# A minibinder and its target, one replacement after another

The target was the lysozyme inhibitor LprI-like N-terminal domain-containing protein from Gammaproteobacteria.

Target sequence: MTPCGDEEPELVNNMKMKYGAVLLSSLLTTSVLATSGEIDCAKAATNYEVNHCASIELEQAQEELQRYLKTSLDLNQDDRELSQAILNAQQSWEQYYEAHCQAILTKWREGTIRTTMVLTCKTQLTKLRTHELWASFLTYVDNTSPELPEPQM

Starting binder sequence: SRAEEIFEAFSEALATLRAGGKPEGPAELAAMIIEARANPAISNSSPEMRELIIALEDELFKQ

Co-folded model of the target and the binder:
């Protein structure tokens, strides 16, 4: 009852020439990912623009933390006690991170820069945590090159 | 030194705020405030730095 939909009949006889040409055009180029509606963060001036750009920076810092966390766990996956301890520490850090930056938001709750303060608090803590993971778990005594460089603070 | 860099940035931001302007780089300013408060080598580098942090925060609360 399964339909046999995979057999596209007559594409094969032209593939050799088409693929050669099309691949060269690939160009591939440039994607239009960064096109419409995007704020220019080099020129951000309004509170909305500044906070949008700060959110992007936080997102990038969070992605970097996830890379360093994953690498720390992968390199130690055969040591279950250590990999579980790394996970437990990360969970405790996440609770501290949210609570501390919530306290910063509370301190600044009447100020127009309150969102900027909380986003920057989170970015700084995230970058510090990434460095802690790198320093603690991704450096080697035998001069093996780490898969990830020292993160920017 | 980092404390001197931050002192200069805060002094400029405070002067701008007191003149009714908007400091450049609000996210960078916010980051330096958080850094300074977390690092006694910066926040306690001098009595002038401590007073400057307080004055800058007061002006930012008014915004």
């Amino acid at each position: 009852m399964t339909p046999c939909g995979d057999e596209e009949p007559e594409l094969v006889n032209n593939m050799k020439m088409k693929y050669g040409a099309v691949l060269l055009s690939s160009l591939l180029t440039t994607s239009v990912l960064a096109t419409s509606g995007e704020i220019d963060c080099a020129k951000a001036a309004t509170n909305y623009e500044v906070n949008h750009c700060a959110s992007i920076e936080l997102e990038q810092a969070q992605e970097e933390l996830q890379r360093y966390l994953k690498t720390s766990l992968d390199l130690n996956q055969d040591d279950r006690e250590l990999s579980q301890a790394i996970l437990n520490a990360q969970q405790s850090w996440e609770q501290y991170y949210e609570a501390h930056c919530q306290a910063i938001l509370t301190k600044w709750r009447e100020g127009t820069i309150r969102t900027t303060m909380v986003l920057t608090c989170k970015t700084q803590l995230t970058k510090l945590r990434t460095h802690e993971l790198w320093a603690s778990f991704l450096t080697y005594v035998d001069n093996t090159s780490p898969e990830l460089p020292e993160p920017q603070m | 030194s980092r404390a001197e860099e931050i002192f200069e940035a805060f002094s400029e931001a405070l002067a701008t705020l007191r003149a009714g302007g908007k400091p450049e780089g609000p996210a960078e300013l916010a980051a330096m405030i958080i850094e300074a408060r977390a690092n006694p080598a910066i926040s306690n580098s001098s009595p002038e730095m401590r007073e400057l942090i307080i004055a800058l925060e007061d002006e930012l609360f008014k915004q």

Every structure and outcome here came from a computer model, so take them as plausible predictions that no experiment has checked.

## The contact faces of helices 2 and 4

We began with A27Q, E35V and Q63N. On the binder's helix 2, Ala27 grazed the target's Val50, Thr116 and Thr120, and Glu35 grazed its Gln124. The binder's terminal Gln63 made a backbone hydrogen bond to target Thr112. The variant was predicted to perform worse than the reference, meaning the best design so far, here the starting one. The model could not place it reliably, and no single replacement could be blamed.

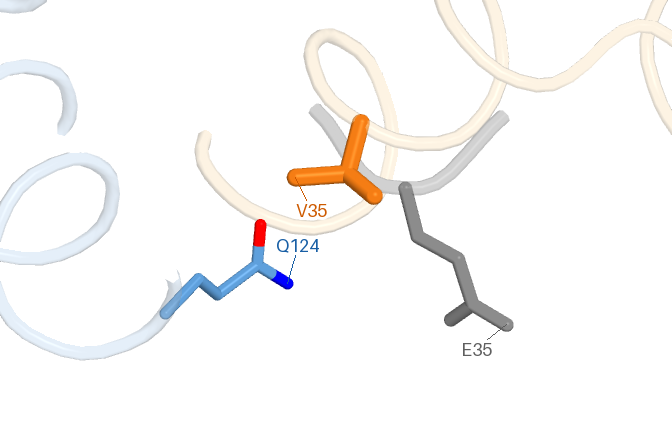
E35V, overlaid on the earlier pose, with the old side chain in gray, the new one in orange and target Gln124 in blue. These views use one predicted model apiece and draw its polar contacts as dashes; the text follows the consensus of the predictions, so the two can differ.

Round two tried A30P, where the binder's alanine rested against target Met117. The modelled complex bound less tightly than the reference, and no dependable arrangement emerged. Proline lacks the amide hydrogen that helices use for hydrogen bonding, so it may have distorted helix 2.

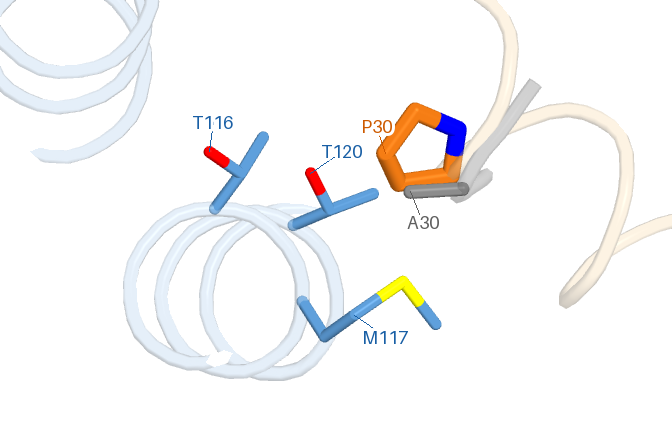
A30P beside target Thr116, Met117 and Thr120.

Round three combined A30S, at that same spot, with E57Y and L60K on helix 4. The binder's Glu57 formed a salt bridge with target Lys107, and both it and Leu60 lay against target Trp108. These replacements left the predicted hold looser than the reference's. The binding geometry was uncertain, but giving up a charge pair and a nonpolar contact together was a plausible cause.

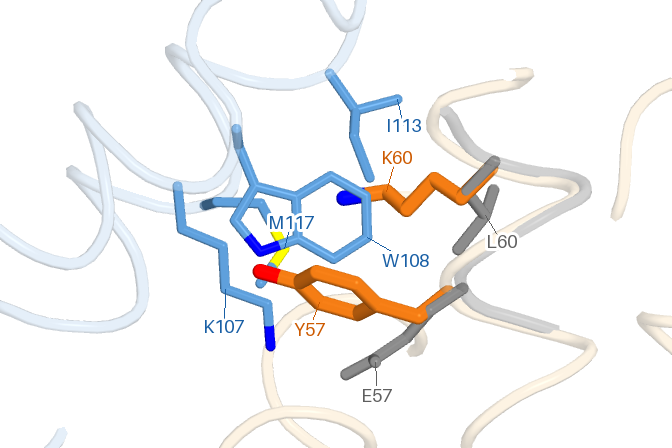
E57Y and L60K, overlaid on the earlier pose, with target Lys107, Trp108, Ile113 and Met117.

Next came A31Q on helix 2, where the alanine made a backbone hydrogen bond to target Gln124. In the model, it appeared detrimental to binding. There was no trustworthy structure to explain why, and a new side chain need not break a backbone bond.

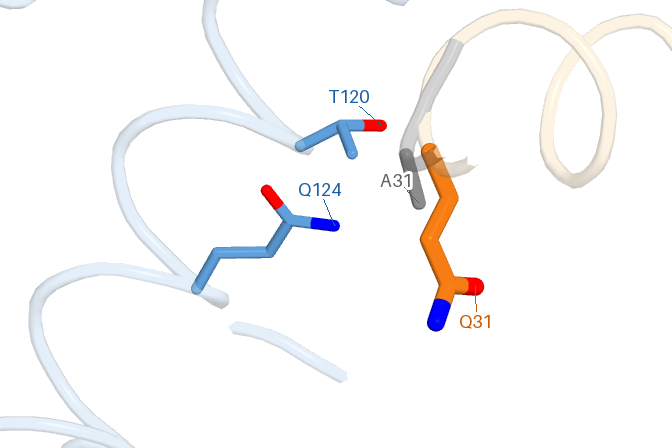
A31Q near target Thr120 and Gln124.

In round five, E35Y replaced the glutamate that brushed target Gln124. By prediction, this variant looked like a worse binder than the reference. Its placement was unresolved, so the cost of an aromatic ring at this fringe position went unexplained.

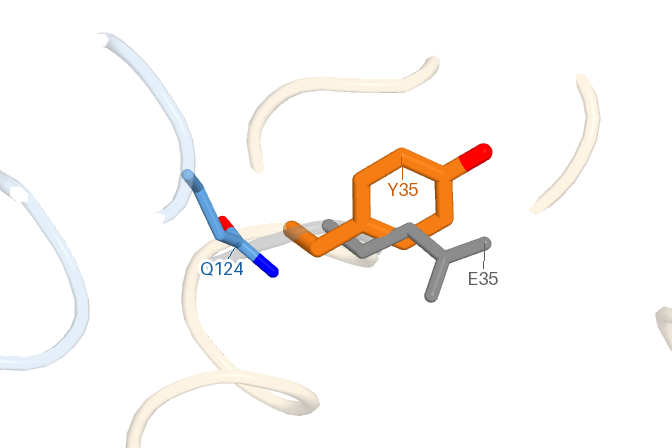
E35Y, overlaid on the earlier pose, beside target Gln124.

Round six tried E35F, R37D and E57Q. Binder Glu35 skimmed target Gln124, Arg37 on helix 2 held its positive charge near the similarly charged target Lys107, and binder Glu57 paired with that lysine. The combination was expected to weaken binding, and it gave no convincing complex. Reversing the charge at position 37 made sense on paper, but any benefit may have been masked by losing the salt bridge.

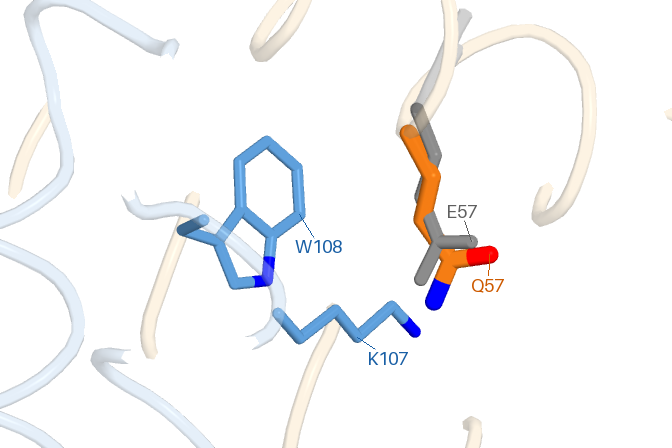
E57Q, overlaid on the earlier pose, with target Lys107 and Trp108.

In round seven, E57K alone changed the binder's partner for target Lys107 and Trp108. Against the target, it was predicted to perform worse than the reference, which was still the starting design. No reliable contacts could be read, but the swap probably turned attraction to Lys107 into repulsion.

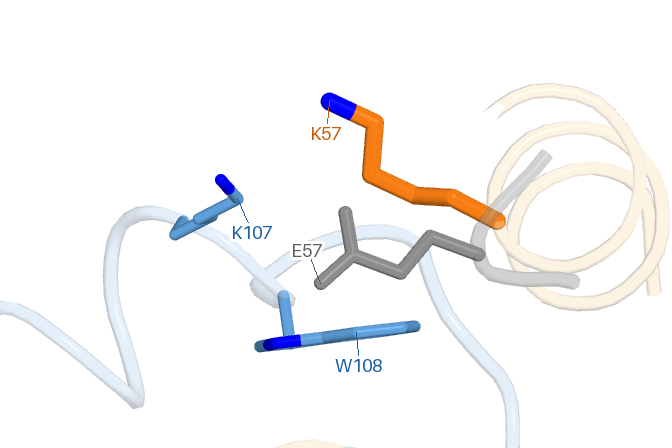
Binder E57K next to target Lys107 and Trp108.

## Along helix 2 and across to helix 4

Round eight tried A27L, at the alanine that only just reached target Val50, Thr116 and Thr120. The computed complex bound more tightly, and this variant became the reference. Leu27 nestled against target Cys53 and Ala54. Elsewhere, binder Ile33 met target Met117, while Gln63 lost its hydrogen bond to target Thr112. The longer nonpolar side chain probably covered a surface that alanine had left open.

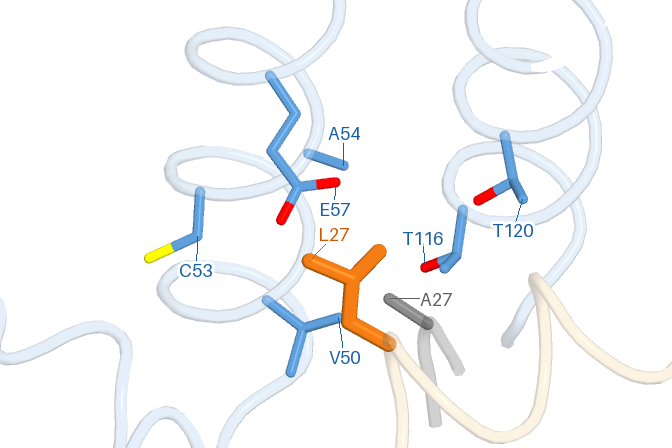
A27L among target Val50, Cys53, Ala54, Glu57, Thr116 and Thr120.

On that background came E57I, L60W and Q63S. Binder Glu57 still engaged target Lys107 and Trp108, Leu60 leaned on target Trp108 and Ile113, and Gln63 grazed target Thr112. The trio left the predicted hold far looser than the reference's, with no settled binding mode. Every variant lacking the binder's Glu57 had now fared worse, although the bulky tryptophan could also have contributed here.

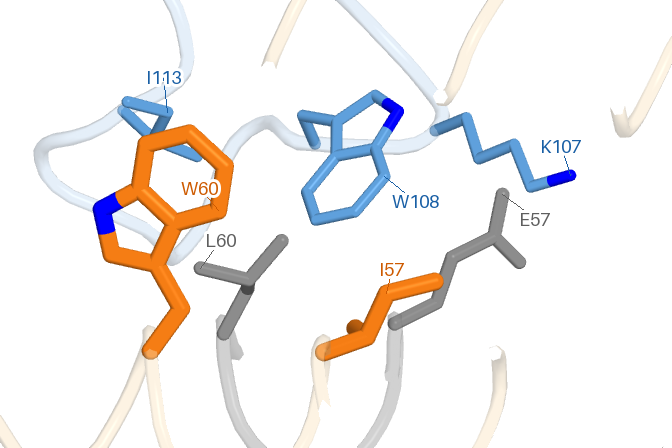
L60W and E57I facing target Lys107, Trp108 and Ile113.

Round ten brought L27E, A30E and I34S to helix 2. Leu27 touched target Cys53 and Ala54, and Ala30 now only brushed target Thr116, Met117 and Thr120. Ile34 sat against target Met117, Thr120, Cys121 and Gln124. Together, the replacements appeared severely detrimental to predicted binding. The model found no clear fit, probably because polar and charged groups are costly to bury against a largely nonpolar surface.

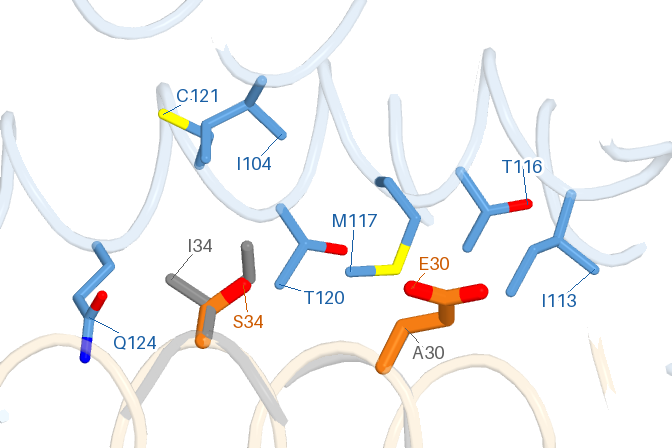
I34S and A30E, overlaid on the earlier pose, with target residues including Ile113, Met117, Thr120 and Cys121.

Round eleven tried A31K, where the alanine by now made only a glancing contact with target Thr120. In the model, this looked like a better binder than the reference, so Lys31 was carried forward with Leu27. The lysine lay against Thr120 and formed a salt bridge with the target's own Glu57, a different residue from the binder's Glu57. Neutral glutamine had fared worse here, albeit on an earlier background, which suggested that charge mattered more than length.

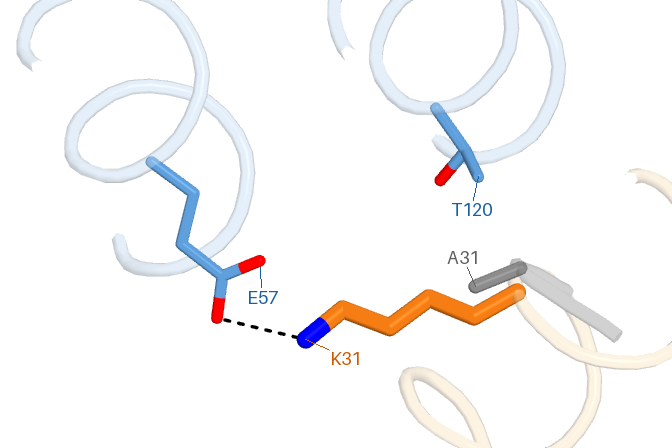
A31K with the target's Glu57 and Thr120.

## Helix 2 opposite target Thr120 and Gln124

In round twelve, A38G removed the methyl group from an alanine that lightly touched target Gln124. It was expected to weaken binding greatly. Gly38 kept no consistent contact, and binder Leu27 lost a contact with target Val50 that it had gained in the previous round. Those changes seemed small for such a drop, so glycine's flexibility may have destabilized the helix.

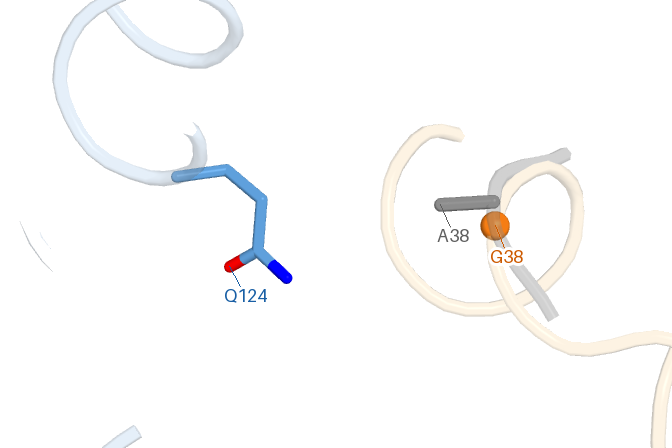
A38G near target Gln124.

Then came I34M, at the isoleucine seated on target Met117, Thr120, Cys121 and Gln124. The variant was predicted to perform worse than the reference. Met34 kept all those partners except Gln124. Binder Gln63 regained its bond to target Thr112, but Leu27 parted from target Val50 and Leu60 from target Ile113. Flexible methionine perhaps seated the whole binder a little differently.

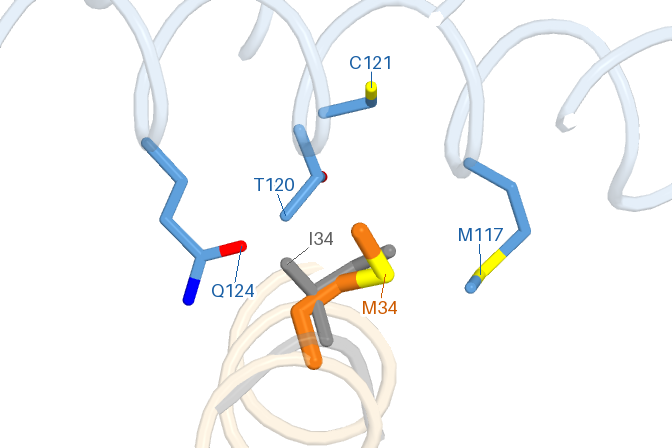
I34M against target Met117, Thr120, Cys121 and Gln124.

In round fourteen, K31P replaced the lysine that paired with target Glu57 and rested on target Thr120. The modelled complex bound far less tightly than the reference, and its geometry was undetermined. Proline could not supply the salt bridge, and it probably disturbed helix 2 as well.

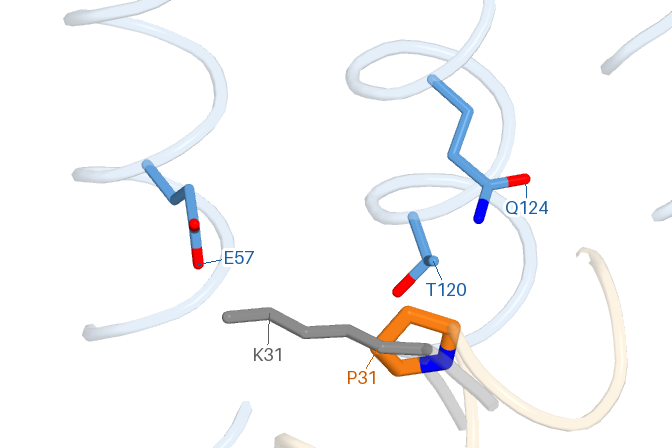
K31P beside target Glu57, Thr120 and Gln124.

Round fifteen combined L27R, I34Y and E35T. Leu27 covered target Val50, Cys53 and Ala54, Ile34 occupied the patch around target Cys121, and Glu35 skimmed target Gln124. The predicted hold was left far looser than the reference's. Yet Arg27 made a salt bridge with target Glu57, Tyr34 added target Ile104, and Thr35 still skimmed Gln124. Position 27 did lose Val50, and binder Ile33 lost target Met117, but the contacts did not readily explain so large a fall. Burying polar groups may have been the price.

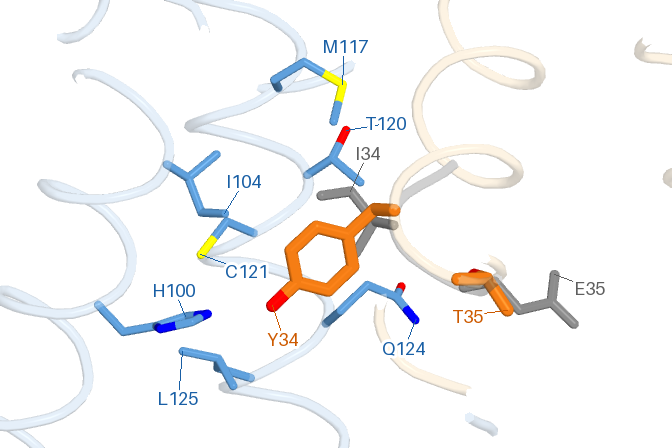
I34Y and E35T with target residues including Ile104, Met117, Cys121 and Gln124.

## The target surfaces around Met117 and Val50

Round sixteen tried A30L, where the alanine sat just within reach of target Thr116, Met117 and Thr120. It appeared strongly detrimental to computed binding. Leu30 pressed against target Ile113, Thr116 and Met117, while binder Ile33 lost Met117. Added contact did not guarantee a better fit, and leucine's shape perhaps suited this space poorly.

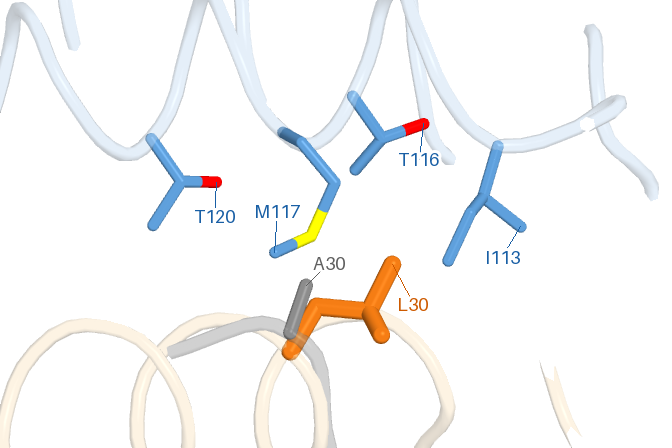
A30L among target Ile113, Thr116, Met117 and Thr120.

Round seventeen combined A30I, I34F and F61L. Ala30 had those same light contacts, Ile34 lay on target Met117, Thr120, Cys121 and Gln124, and Phe61 on helix 4 leaned on target Lys107 and Trp108. By prediction, this looked like a far better binder than the reference, and it took over that role.

Ile30 fitted against target Ile113, Thr116, Met117 and also Thr120, which leucine had not engaged. Phe34 kept its predecessor's partners and added a backbone hydrogen bond to Gln124, and Leu61 met target Trp108 and Glu110. Binder Lys31 shifted its packing from target Thr120 to target Glu57, and Ile33 lost target Met117. Isoleucine's branching close to the backbone may have suited position 30, but none of these replacements was tested alone, so the credit belonged to the set.

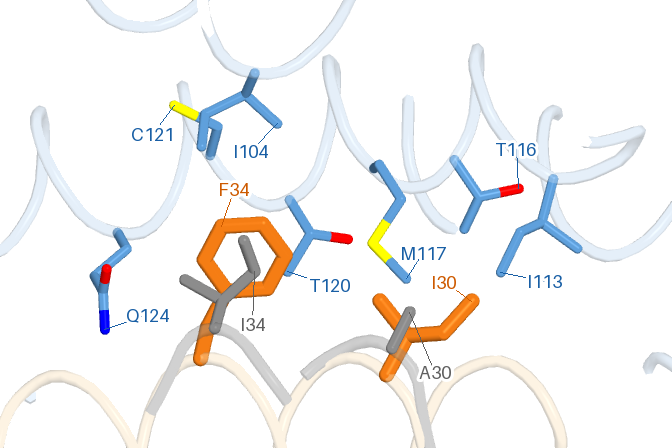
I34F and A30I with target Ile104, Ile113, Thr116, Met117, Thr120, Cys121 and Gln124.

Next was P26A, early in helix 2, where the proline rested against target Ala45 and Val50. It was expected to weaken binding sharply. Ala26 scarcely reached Val50, binder Leu27 lost that residue, and Lys31 no longer lay closely against target Glu57. The proline ring probably provided both a contact surface and a rigid start to the helix, where proline is much better tolerated than farther in.

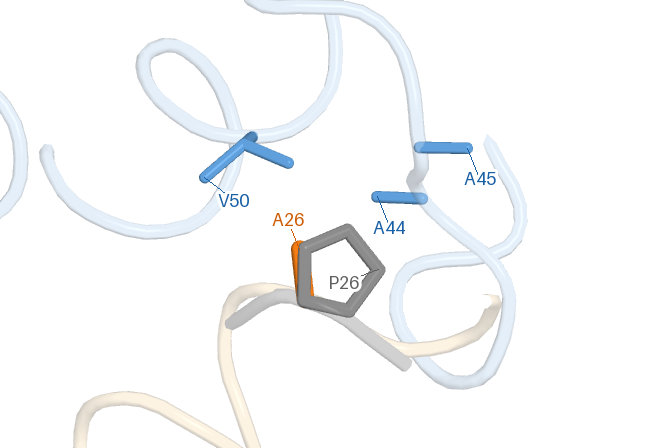
P26A near target Ala44, Ala45 and Val50.

Round nineteen tried P26L, E28R and I30F. Pro26 touched target Ala45 and Val50, Glu28 sat near the similarly charged target Glu57, and Ile30 contacted target Ile113, Thr116, Met117 and Thr120. The variant was predicted to perform far worse than the reference. Leu26 kept only Val50, Arg28 found no lasting partner, and Phe30 missed Thr120. Binder Phe34 gained target Ile104 and Gln63 bonded to target Thr112, but Leu27 and Lys31 lost the same packing as with P26A. Removing the proline was therefore a plausible contributor.

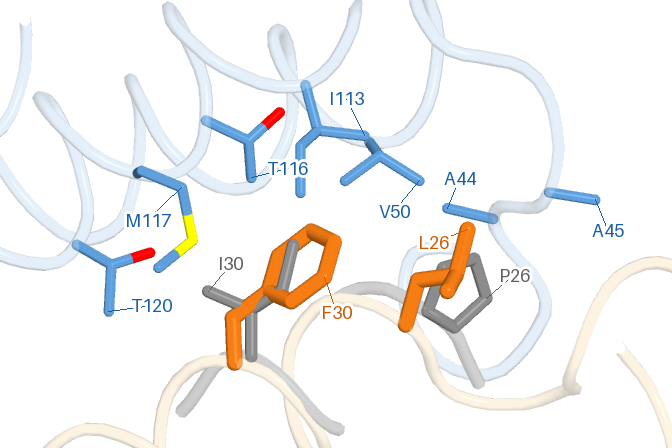
I30F and P26L with target residues including Ala45, Val50, Ile113, Met117 and Thr120.

## The whole interface

The best design was the one from round seventeen. It carried A27L, A30I, A31K, I34F and F61L, and it was predicted to bind far better than the start, with a confidently modelled interface.

Final binder sequence: SRAEEIFEAFSEALATLRAGGKPEGPLELIKMIFEARANPAISNSSPEMRELIIALEDELLKQ

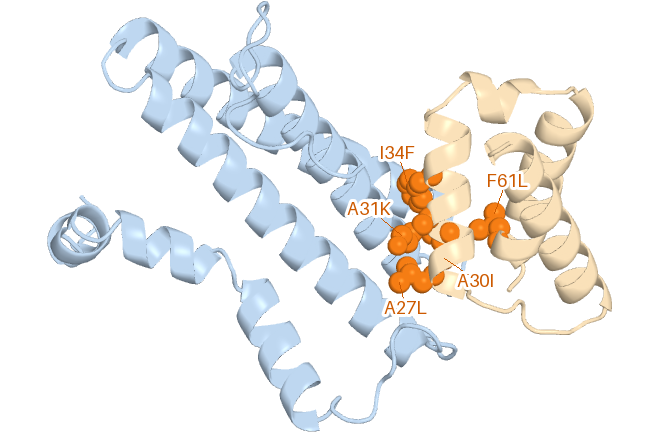
The final complex, with the target in pale blue, the binder in pale orange and the side chains that differ from the start as orange spheres.

So what did this target want? On the binder's helix 2, the predictions favored a nonpolar ridge: proline at 26 against target Ala45 and Val50, leucine at 27 over target Val50, Cys53 and Ala54, and isoleucine at 30 with phenylalanine at 34 around target Met117 and Thr120. Alongside it, they favored lysine at 31 to pair with target Glu57, and alanine over glycine at 38.

On helix 4, they favored glutamate at 57 opposite target Lys107, with leucines at 60 and 61 against target Trp108. Remember that the choices at 30, 34 and 61 were supported only as a group.

The predictions argued against proline at 30 or 31, against giving up the binder's Pro26 or Glu57, and against combinations that put polar groups on the ridge. No variant replacing binder Glu35 came out ahead. Even nonpolar side chains fell short, as leucine at 30 and methionine at 34 showed, so the modelled surface seemed to ask for a matching shape as well as matching chemistry.